Designing a minibinder for a Chloroflexota sigma factor

A tyrosine stands out on the helical surface studied here, flanked in sequence by an arginine and a histidine. It belongs to the target, a sigma-70 family RNA polymerase sigma factor from Chloroflexota, possibly represented by just one domain.

Target sequence: MLESIETKIRSEAEFLRQLKNQDEQAWSILTTEYGTKIYNYLRHRLPSPQDIEDVLSETLLAAVRSIPTFDGNVTLTTFLFSLANRKIADFWRRQQTTSELPETLMDASLSSDSMEFQEILQKLRPNHLQVLLMRYHVGLGVDEIAKVLGVSYKSTESLLSRARLELRKALDNARVRDV

Starting binder, 68 residues: MKLKEIIEAYESGESKEEVMKKFKEYVEENPEKVHIVSFRLLDYFEEKNKEELEDKILQFLLNYFKNR

Here is the predicted structure of the unmutated complex.
Amino acid sequence: MLESIETKIRSEAEFLRQLKNQDEQAWSILTTEYGTKIYNYLRHRLPSPQDIEDVLSETLLAAVRSIPTFDGNVTLTTFLFSLANRKIADFWRRQQTTSELPETLMDASLSSDSMEFQEILQKLRPNHLQVLLMRYHVGLGVDEIAKVLGVSYKSTESLLSRARLELRKALDNARVRDV
Amino acid sequence: MKLKEIIEAYESGESKEEVMKKFKEYVEENPEKVHIVSFRLLDYFEEKNKEELEDKILQFLLNYFKNR
């Protein structure tokens, strides 16, 4: 079932061609299905619903502009998430001070032992969270992530290993608090 | 359901799908314990060198944040 349905009928090459030909149904699929995947990724990476919507819009606009000349040398998913990561980086570059994540502030001010899983993810190093999300939420392979990050396969494996370790430590800390 | 039952399913030779089904059922019944059960299963399956089960648990966790 996991091999799953990569749209058993549609090849990615055919979908890309339809997008380039301004096919309305193809663009609707991109904005709904891929847009939903990008949105959920952004929910882990950005501090507020408004920021998520802004960066999603920027990412989709970049896709409109870039797809006509995209040569298909990587998967469409890999390409779109490269765009999203660039827009996320632009967002954080524009921030003058670190935006405080609301859940992190609430944890500190409330001295609560309980912590939502989303809050645990937000406390990870940004590059660790990014790679975990690409691997396990988006479902990219290590080679695809390497292409998105512009680094080697081996560097990507090492980063994933460190990211998984940080996540386990963060889960362990939350486990103690939830008891 | 208890965490022990998930591990027992694995040890008795049930499929990865059945093990993951029990894990998801446990989380549905005990949503406040998702951190606890996930940490313990990740630790257990790392010790057993079961990367595919670790990956499935990580995949579940990073999608647990609802799409709805």
């Amino acid at each position: 079932m996991l091999e799953s349905i990569e749209t058993k009928i549609r090849s990615e090459a055919e979908f890309l061609r339809q997008l380039k030909n301004q096919d309305e149904q193809a663009w609707s699929i991109l904005t709904t299905e891929y847009g939903t995947k990008i949105y959920n990724y952004l929910r882990h990476r950005l501090p507020s619903p408004q920021d998520i919507e802004d960066v999603l819009s920027e990412t989709l606009l970049a896709a409109v502009r870039s797809i006509p000349t995209f040569d298909g040398n990587v998967t469409l998913t890999t390409f779109l998430f490269s765009l999203a990561n660039r827009k996320i980086a632009d967002f954080w570059r524009r921030q003058q001070t670190t935006s405080e994540l609301p859940e992190t502030l609430m944890d500190a001010s409330l001295s609560s032992d309980s912590m939502e899983f989303q809050e645990i993810l937000q406390k990870l190093r940004p590059n660790h969270l990014q790679v975990l999300l690409m691997r396990y939420h988006v479902g990219l392979g290590v080679d695809e992530i390497a292409k998105v990050l512009g680094v080697s396969y081996k560097s990507t494996e090492s980063l994933l290993s460190r990211a998984r370790l940080e996540l386990r430590k963060a889960l362990d800390n939350a486990r103690v608090r939830d008891v | 359901m208890k965490l022990k039952e998930i591990i027992e399913a694995y040890e008795s030779g049930e499929s990865k799908e059945e093990v993951m089904k029990k894990f998801k059922e446990y989380v549905e019944e005990n949503p406040e314990k998702v951190h606890i059960v996930s940490f313990r299963l990740l630790d257990y399956f790392e010790e057993k060198n079961k990367e595919e089960l670790e990956d499935k648990i990580l995949q579940f966790l990073l999608n647990y944040f609802k799409n709805r």

Every structure and outcome below is a computer prediction, and none has been measured. The tyrosine is target Y136, and the binder faces the site with its third and fourth helices. Changes are always in the binder, and each variant is made from and compared with the baseline, the best design so far.

1. What happens on changing L to E at position 42? Result: the variant ranks far worse and is dropped. Binder L42, in the third helix, only grazes target R168 and L171. With glutamate there is no reliable model of the complex, so contacts cannot explain the loss. A charge may be costly where a hydrophobic side chain sat.

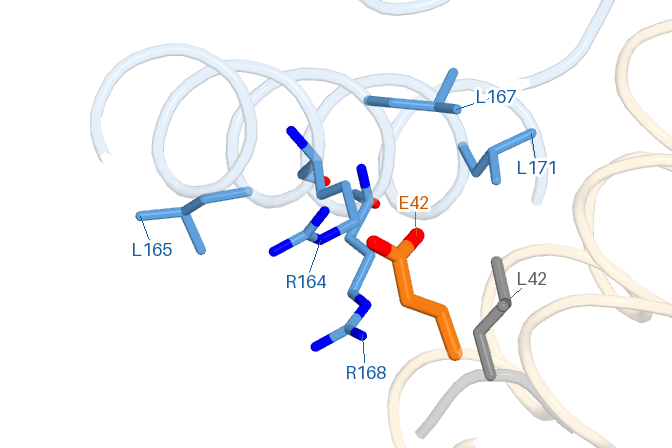
L to E at position 42, overlaid on the earlier pose near target R168 and L171, with the old side chain gray, the new one orange and target residues blue. The close-ups each come from a single predicted structure, whose polar contacts are dashed; the description keeps to bonds found in a majority of the models.

2. How does L to I at position 58 fare? Result: predicted affinity decreases, and leucine stays. In the fourth helix, binder L58 rests against target Y136 and R164. Isoleucine is just as hydrophobic but branches nearer the backbone. The variant's placement is too uncertain to show whether that shape is responsible.

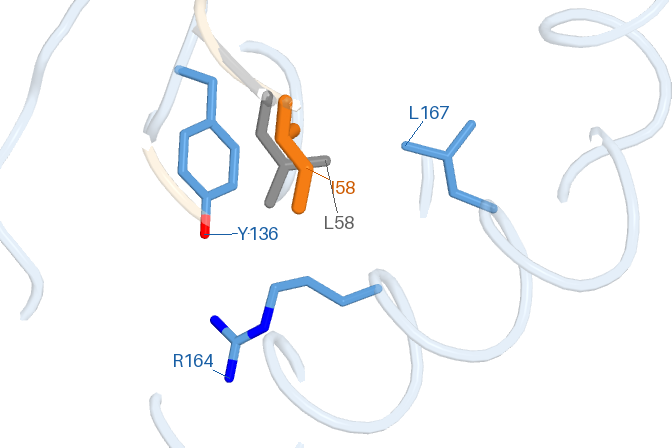
L to I at position 58, with target Y136, R164 and L167.

3. What about L to F at position 62? Result: the variant is predicted to bind more tightly and becomes the baseline. Binder L62 lies among target L121, L132, L133, Y136 and H137. The phenylalanine keeps L121, L133 and Y136 and reaches F117 and L167, so its ring plausibly fills this hydrophobic patch better. The whole binder shifts too, and its N63 gives up hydrogen bonds to target Y136 and H137.

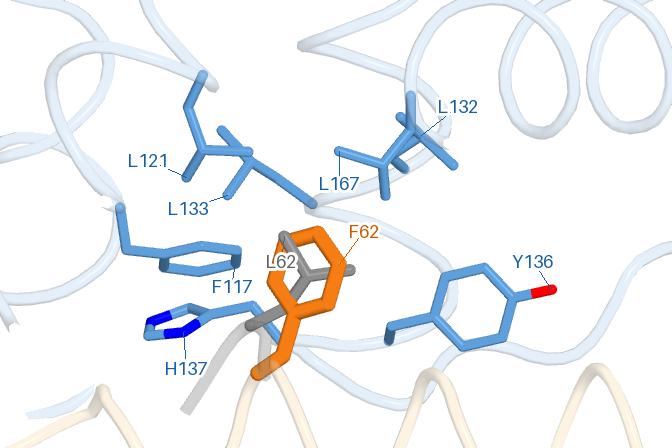
L to F at position 62, among target F117, L121, L133, Y136 and L167.

4. What follows from F to L at position 39, R to L at position 40 and F to S at position 65? Result: the combination is predicted to be damaging and is discarded. Binder L39 keeps target L171 and D172 but loses R168. L40 removes a positive charge near target R175 without making a lasting contact. S65 abandons the packing of F65 on target D113, S114 and F117. That lost ring is a plausible cause, though no change is isolated.

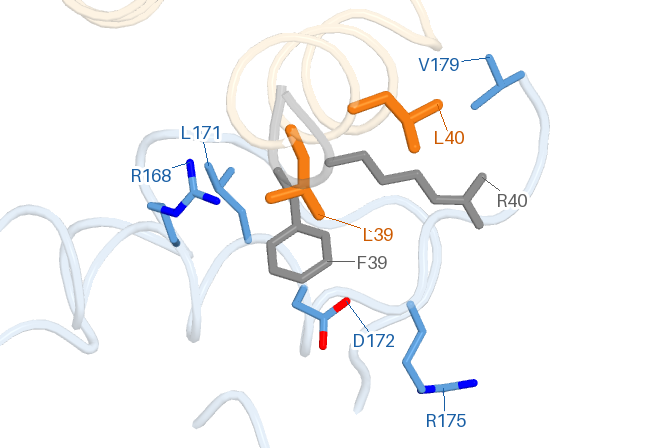
F to L at position 39 and R to L at position 40, near target R168, L171, D172 and R175.

5. How does the design respond to H to M at position 35? Result: predicted affinity increases, and methionine is carried forward. Binder H35, in the third helix, touches target E116, I120 and L171, while M35 exchanges I120 for F117. A flexible, nonpolar chain probably suits these largely hydrophobic neighbours better than a polar ring does.

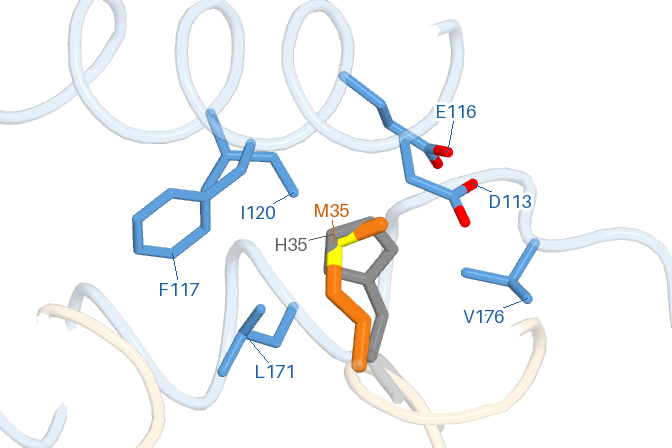
H to M at position 35, with target E116, F117, I120 and L171.

6. What is the effect of E to Q at position 46? Result: the variant ranks about the same, so the baseline stands. Binder E46 forms a salt bridge with target R168, whereas neutral Q46 simply lies against it. The charge pair appears to add little, perhaps because water competes for it.

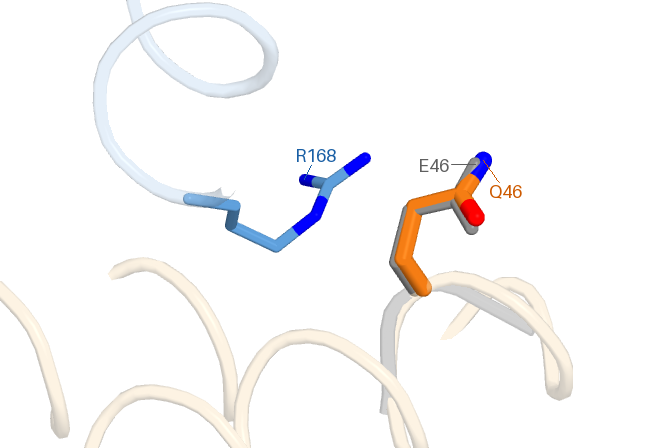
E to Q at position 46, beside target R168.

7. What comes of L to M at position 42, E to Q at position 51 and L to V at position 61? Result: the variant is inferior by the score and is set aside. Binder M42 still meets target R168, and the smaller V61 still meets target F117. Q51 replaces a salt bridge to target R164 with a hydrogen bond. Elsewhere, binder F62 trades target L167 for H137, and K66 loses its hydrogen bond to the H137 backbone. These small differences single out no cause.

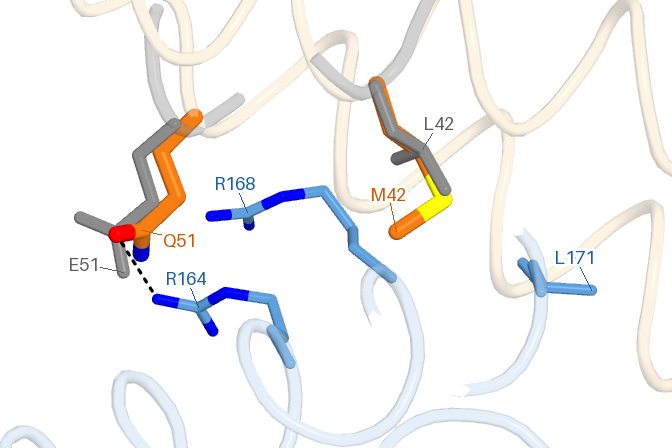
L to M at position 42 and E to Q at position 51, with target R164, R168 and L171.

8. How do D to E at position 43, L to I at position 58 and K to L at position 66 fare together? Result: the variant ranks better, and all three enter the baseline. Binder position 43 only skims target R168 either way. I58 retains target Y136 and R164 and adds L167. K66 was hydrogen-bonded to the backbone of target H137, but L66 settles against target H44, F117 and L121, while binder N67 gains hydrogen bonds to H137 and the Y136 backbone. The new hydrophobic packing is an attractive explanation, but it is not tested alone. Isoleucine at 58 ranked worse in variant 2, so its effect may depend on its surroundings.

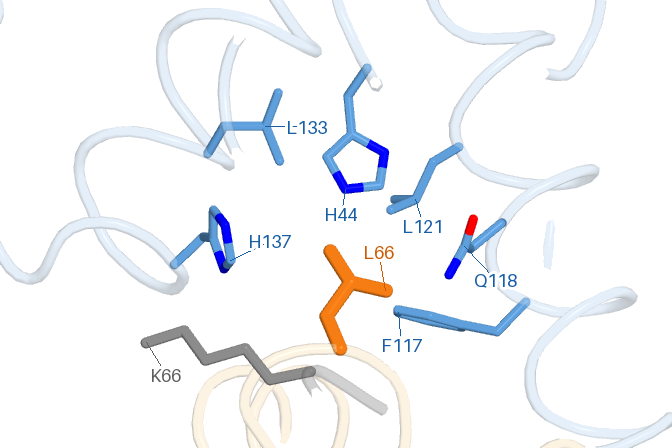
K to L at position 66, with target H44, F117, L121 and H137.

9. What does L to E at position 42 do on this baseline? Result: the variant is predicted to bind more weakly, and leucine remains. Binder E42 keeps leucine's contact with target R168 and adds a salt bridge, while binder I58 loses target L167. As in variant 1, the cost may lie in putting a charge in place of a hydrophobic side chain, which even a salt bridge does not repay.

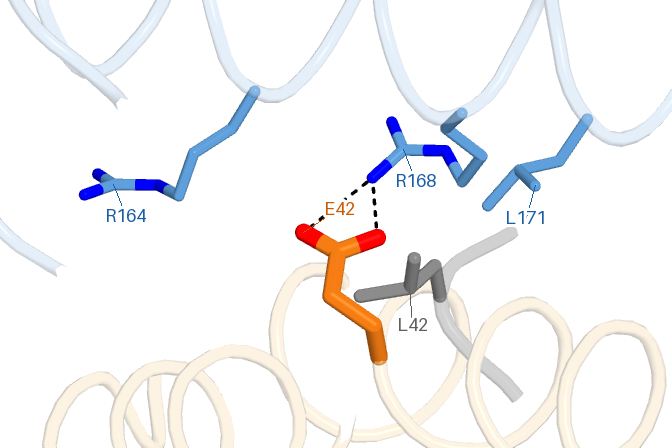
L to E at position 42, with target R164, R168 and L171.

10. Where do F to E at position 39, E to T at position 46 and Q to Y at position 59 leave the design? Result: predicted affinity is essentially unchanged, and none is kept. Binder E39 loses target R168 and brings a negative charge near target D172. T46 gives up the R168 salt bridge, and Y59 stays against target Y136 without glutamine's hydrogen bond to its backbone. A new salt bridge from binder E54 to target R164 may compensate, or the lost contacts may matter little.

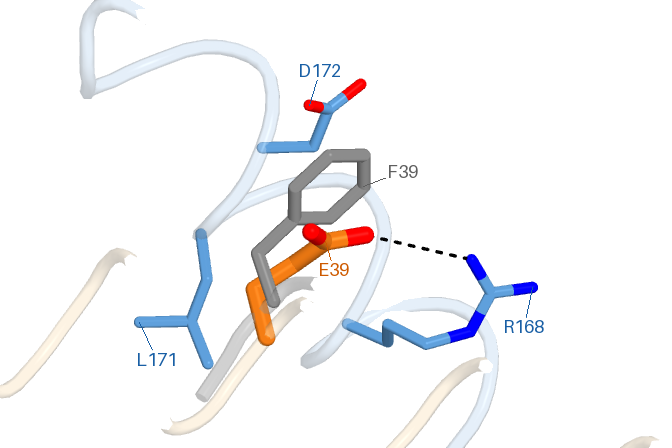
F to E at position 39, near target R168, L171 and D172.

11. And L to I at position 42? Result: the change is predicted to be tolerated, with no gain, so the baseline holds. Either side chain lies against target R168. Set beside the glutamate variants, this suggests that hydrophobic character matters more here than exact branching.

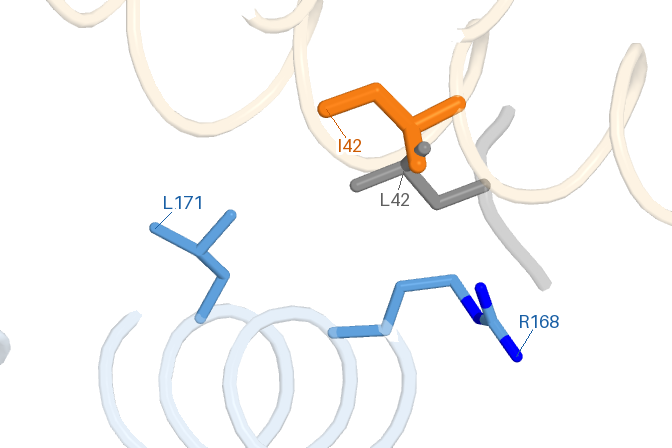
L to I at position 42, with target R168 and L171.

12. What happens with I to V at position 36? Result: the variant scores about level with the baseline and is not adopted. In the third helix, binder I36 touches target D178, while the shorter V36 touches R175 instead. Binder F39 also loses target L171. This edge of the site seems not to demand a precise fit.

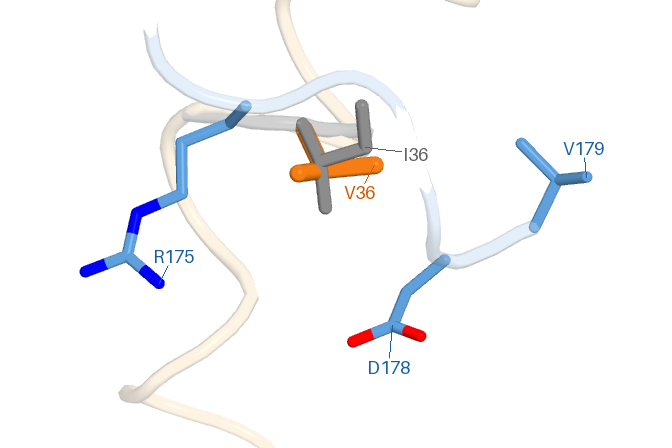
I to V at position 36, near target R175 and D178.

13. What does E to Q at position 51 do by itself? Result: the ranking hardly moves, and glutamate stays. Binder E51 now only brushes target S161 and R164. Q51 lies against R164 and hydrogen-bonds to it, and binder E54 gains a salt bridge there. Extra polar contacts with this arginine bring no evident reward.

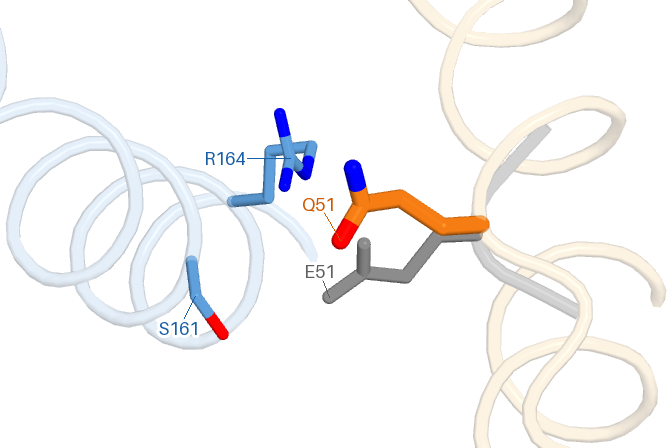
E to Q at position 51, with target S161 and R164.

14. What follows from M to Y at position 35, E to R at position 46 and F to I at position 62? Result: predicted affinity decreases sharply, and the variant is dropped. Binder Y35 keeps methionine's contacts, adds target I120 and A174, and hydrogen-bonds to the backbone of target D113 and F117. R46 turns the salt bridge with target R168 into a meeting of like charges. I62 loses target L121 and L132. Repulsion and a less well filled patch could both contribute, and the tyrosine cannot be judged separately.

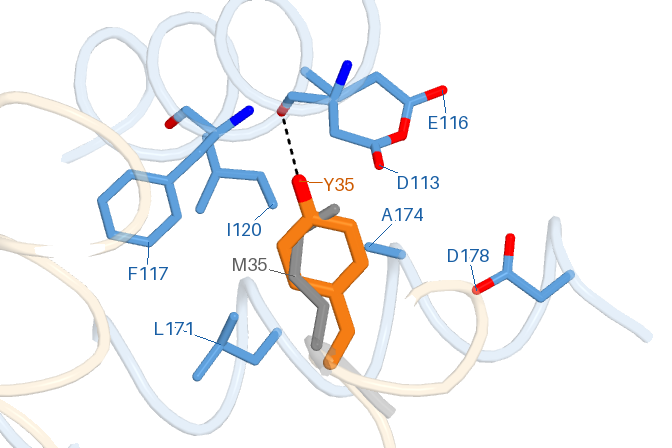
M to Y at position 35, with target D113, E116, F117, I120, L171 and A174.

15. How about F to A at position 39, Q to T at position 59 and F to Y at position 65? Result: the set is predicted to be tolerated but no better, leaving the baseline in place. Binder A39 retains only target L171, and T59 scarcely reaches target Y136. Y65 preserves the ring's packing on target D113, S114 and F117, and binder R40 gains a salt bridge to target D172. Together with variant 10, this suggests that position 39 can do without its ring.

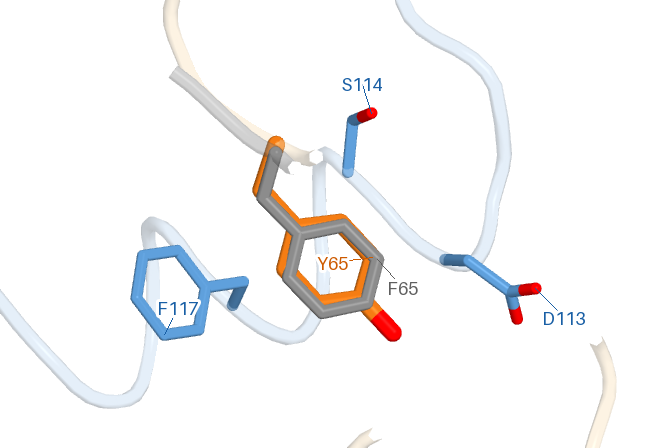
F to Y at position 65, with target D113, S114 and F117.

16. What is the effect of D to S at position 55? Result: the variant ranks much like the baseline, which is retained. Binder D55, in the fourth helix, forms salt bridges with target R135 and R164. S55 loses these but still touches and hydrogen-bonds to target Y136. Once again, salt bridges appear dispensable.

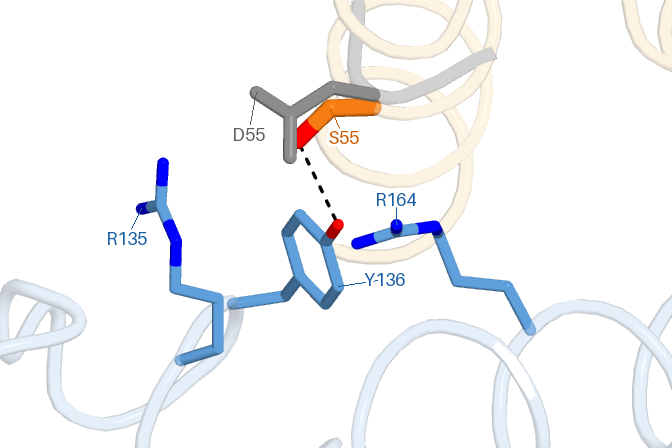
D to S at position 55, with target R135, Y136 and R164.

17. What comes of F to W at position 62, L to W at position 66 and N to W at position 67? Result: the variant is predicted to bind far more weakly and is discarded. Binder W62 keeps phenylalanine's contacts and adds target L133. W66 leaves target F117 while reaching N40, L133 and H137. W67 touches target L110 but forfeits the hydrogen bonds to Y136 and H137. Crowding by these large rings is plausible, although the contacts do not show which change is responsible.

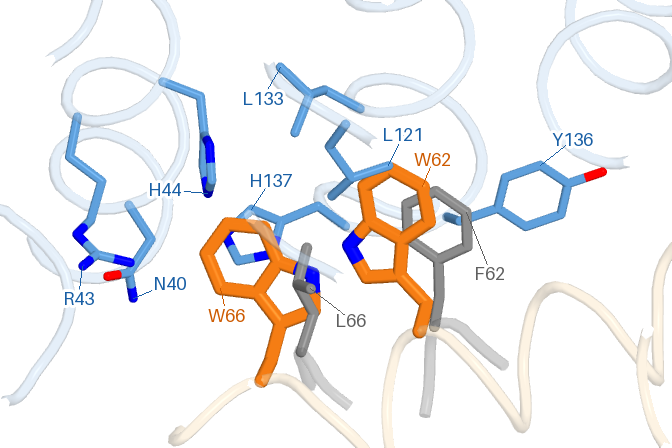
F to W at position 62 and L to W at position 66, with target H44, L121, L133, Y136 and H137.

The best design is variant 8, which carries M35, E43, I58, F62 and L66 in place of the starting residues. It ranks far better than the start, and its interface is modelled with confidence.

Final binder: MKLKEIIEAYESGESKEEVMKKFKEYVEENPEKVMIVSFRLLEYFEEKNKEELEDKIIQFLFNYFLNR

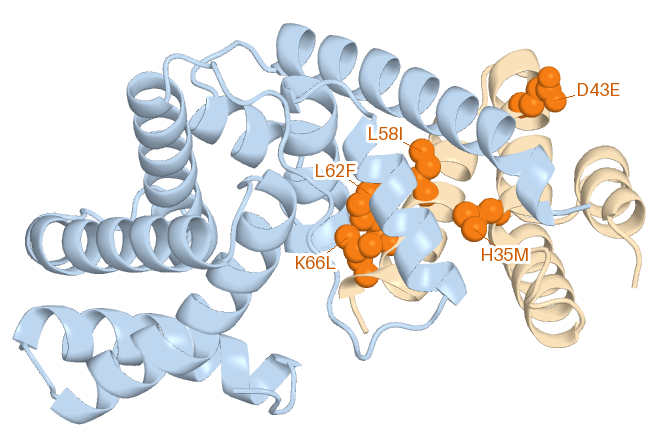
The whole final complex, with the target pale blue, the binder pale orange and side chains that differ from the start as orange spheres.

What does this target want from a binder? The predictions favor well-fitted hydrophobic side chains over the patch formed by target F117, L121, L132 and Y136. The clearest support is for phenylalanine at binder position 62 and for methionine at 35, which links target F117 and L171, since each improves the ranking alone. Leucine at 66, isoleucine at 58 and an aromatic ring at 65 complete that surface, though their support comes only from combined changes. Binder position 42 favors leucine or isoleucine against target R168.

Around this core, binder D55, Q59 and N67 offer hydrogen bonds to target Y136 and H137. Positions 36, 39, 46, 51, 55 and 59 accept substitutions with little predicted effect, and salt bridges to the target's arginines seem to count for little. The predictions argue against glutamate at 42. Less certainly, because these changes come in groups, they disfavor serine at 65, arginine at 46 together with isoleucine at 62 and tyrosine at 35, and a cluster of tryptophans at 62, 66 and 67.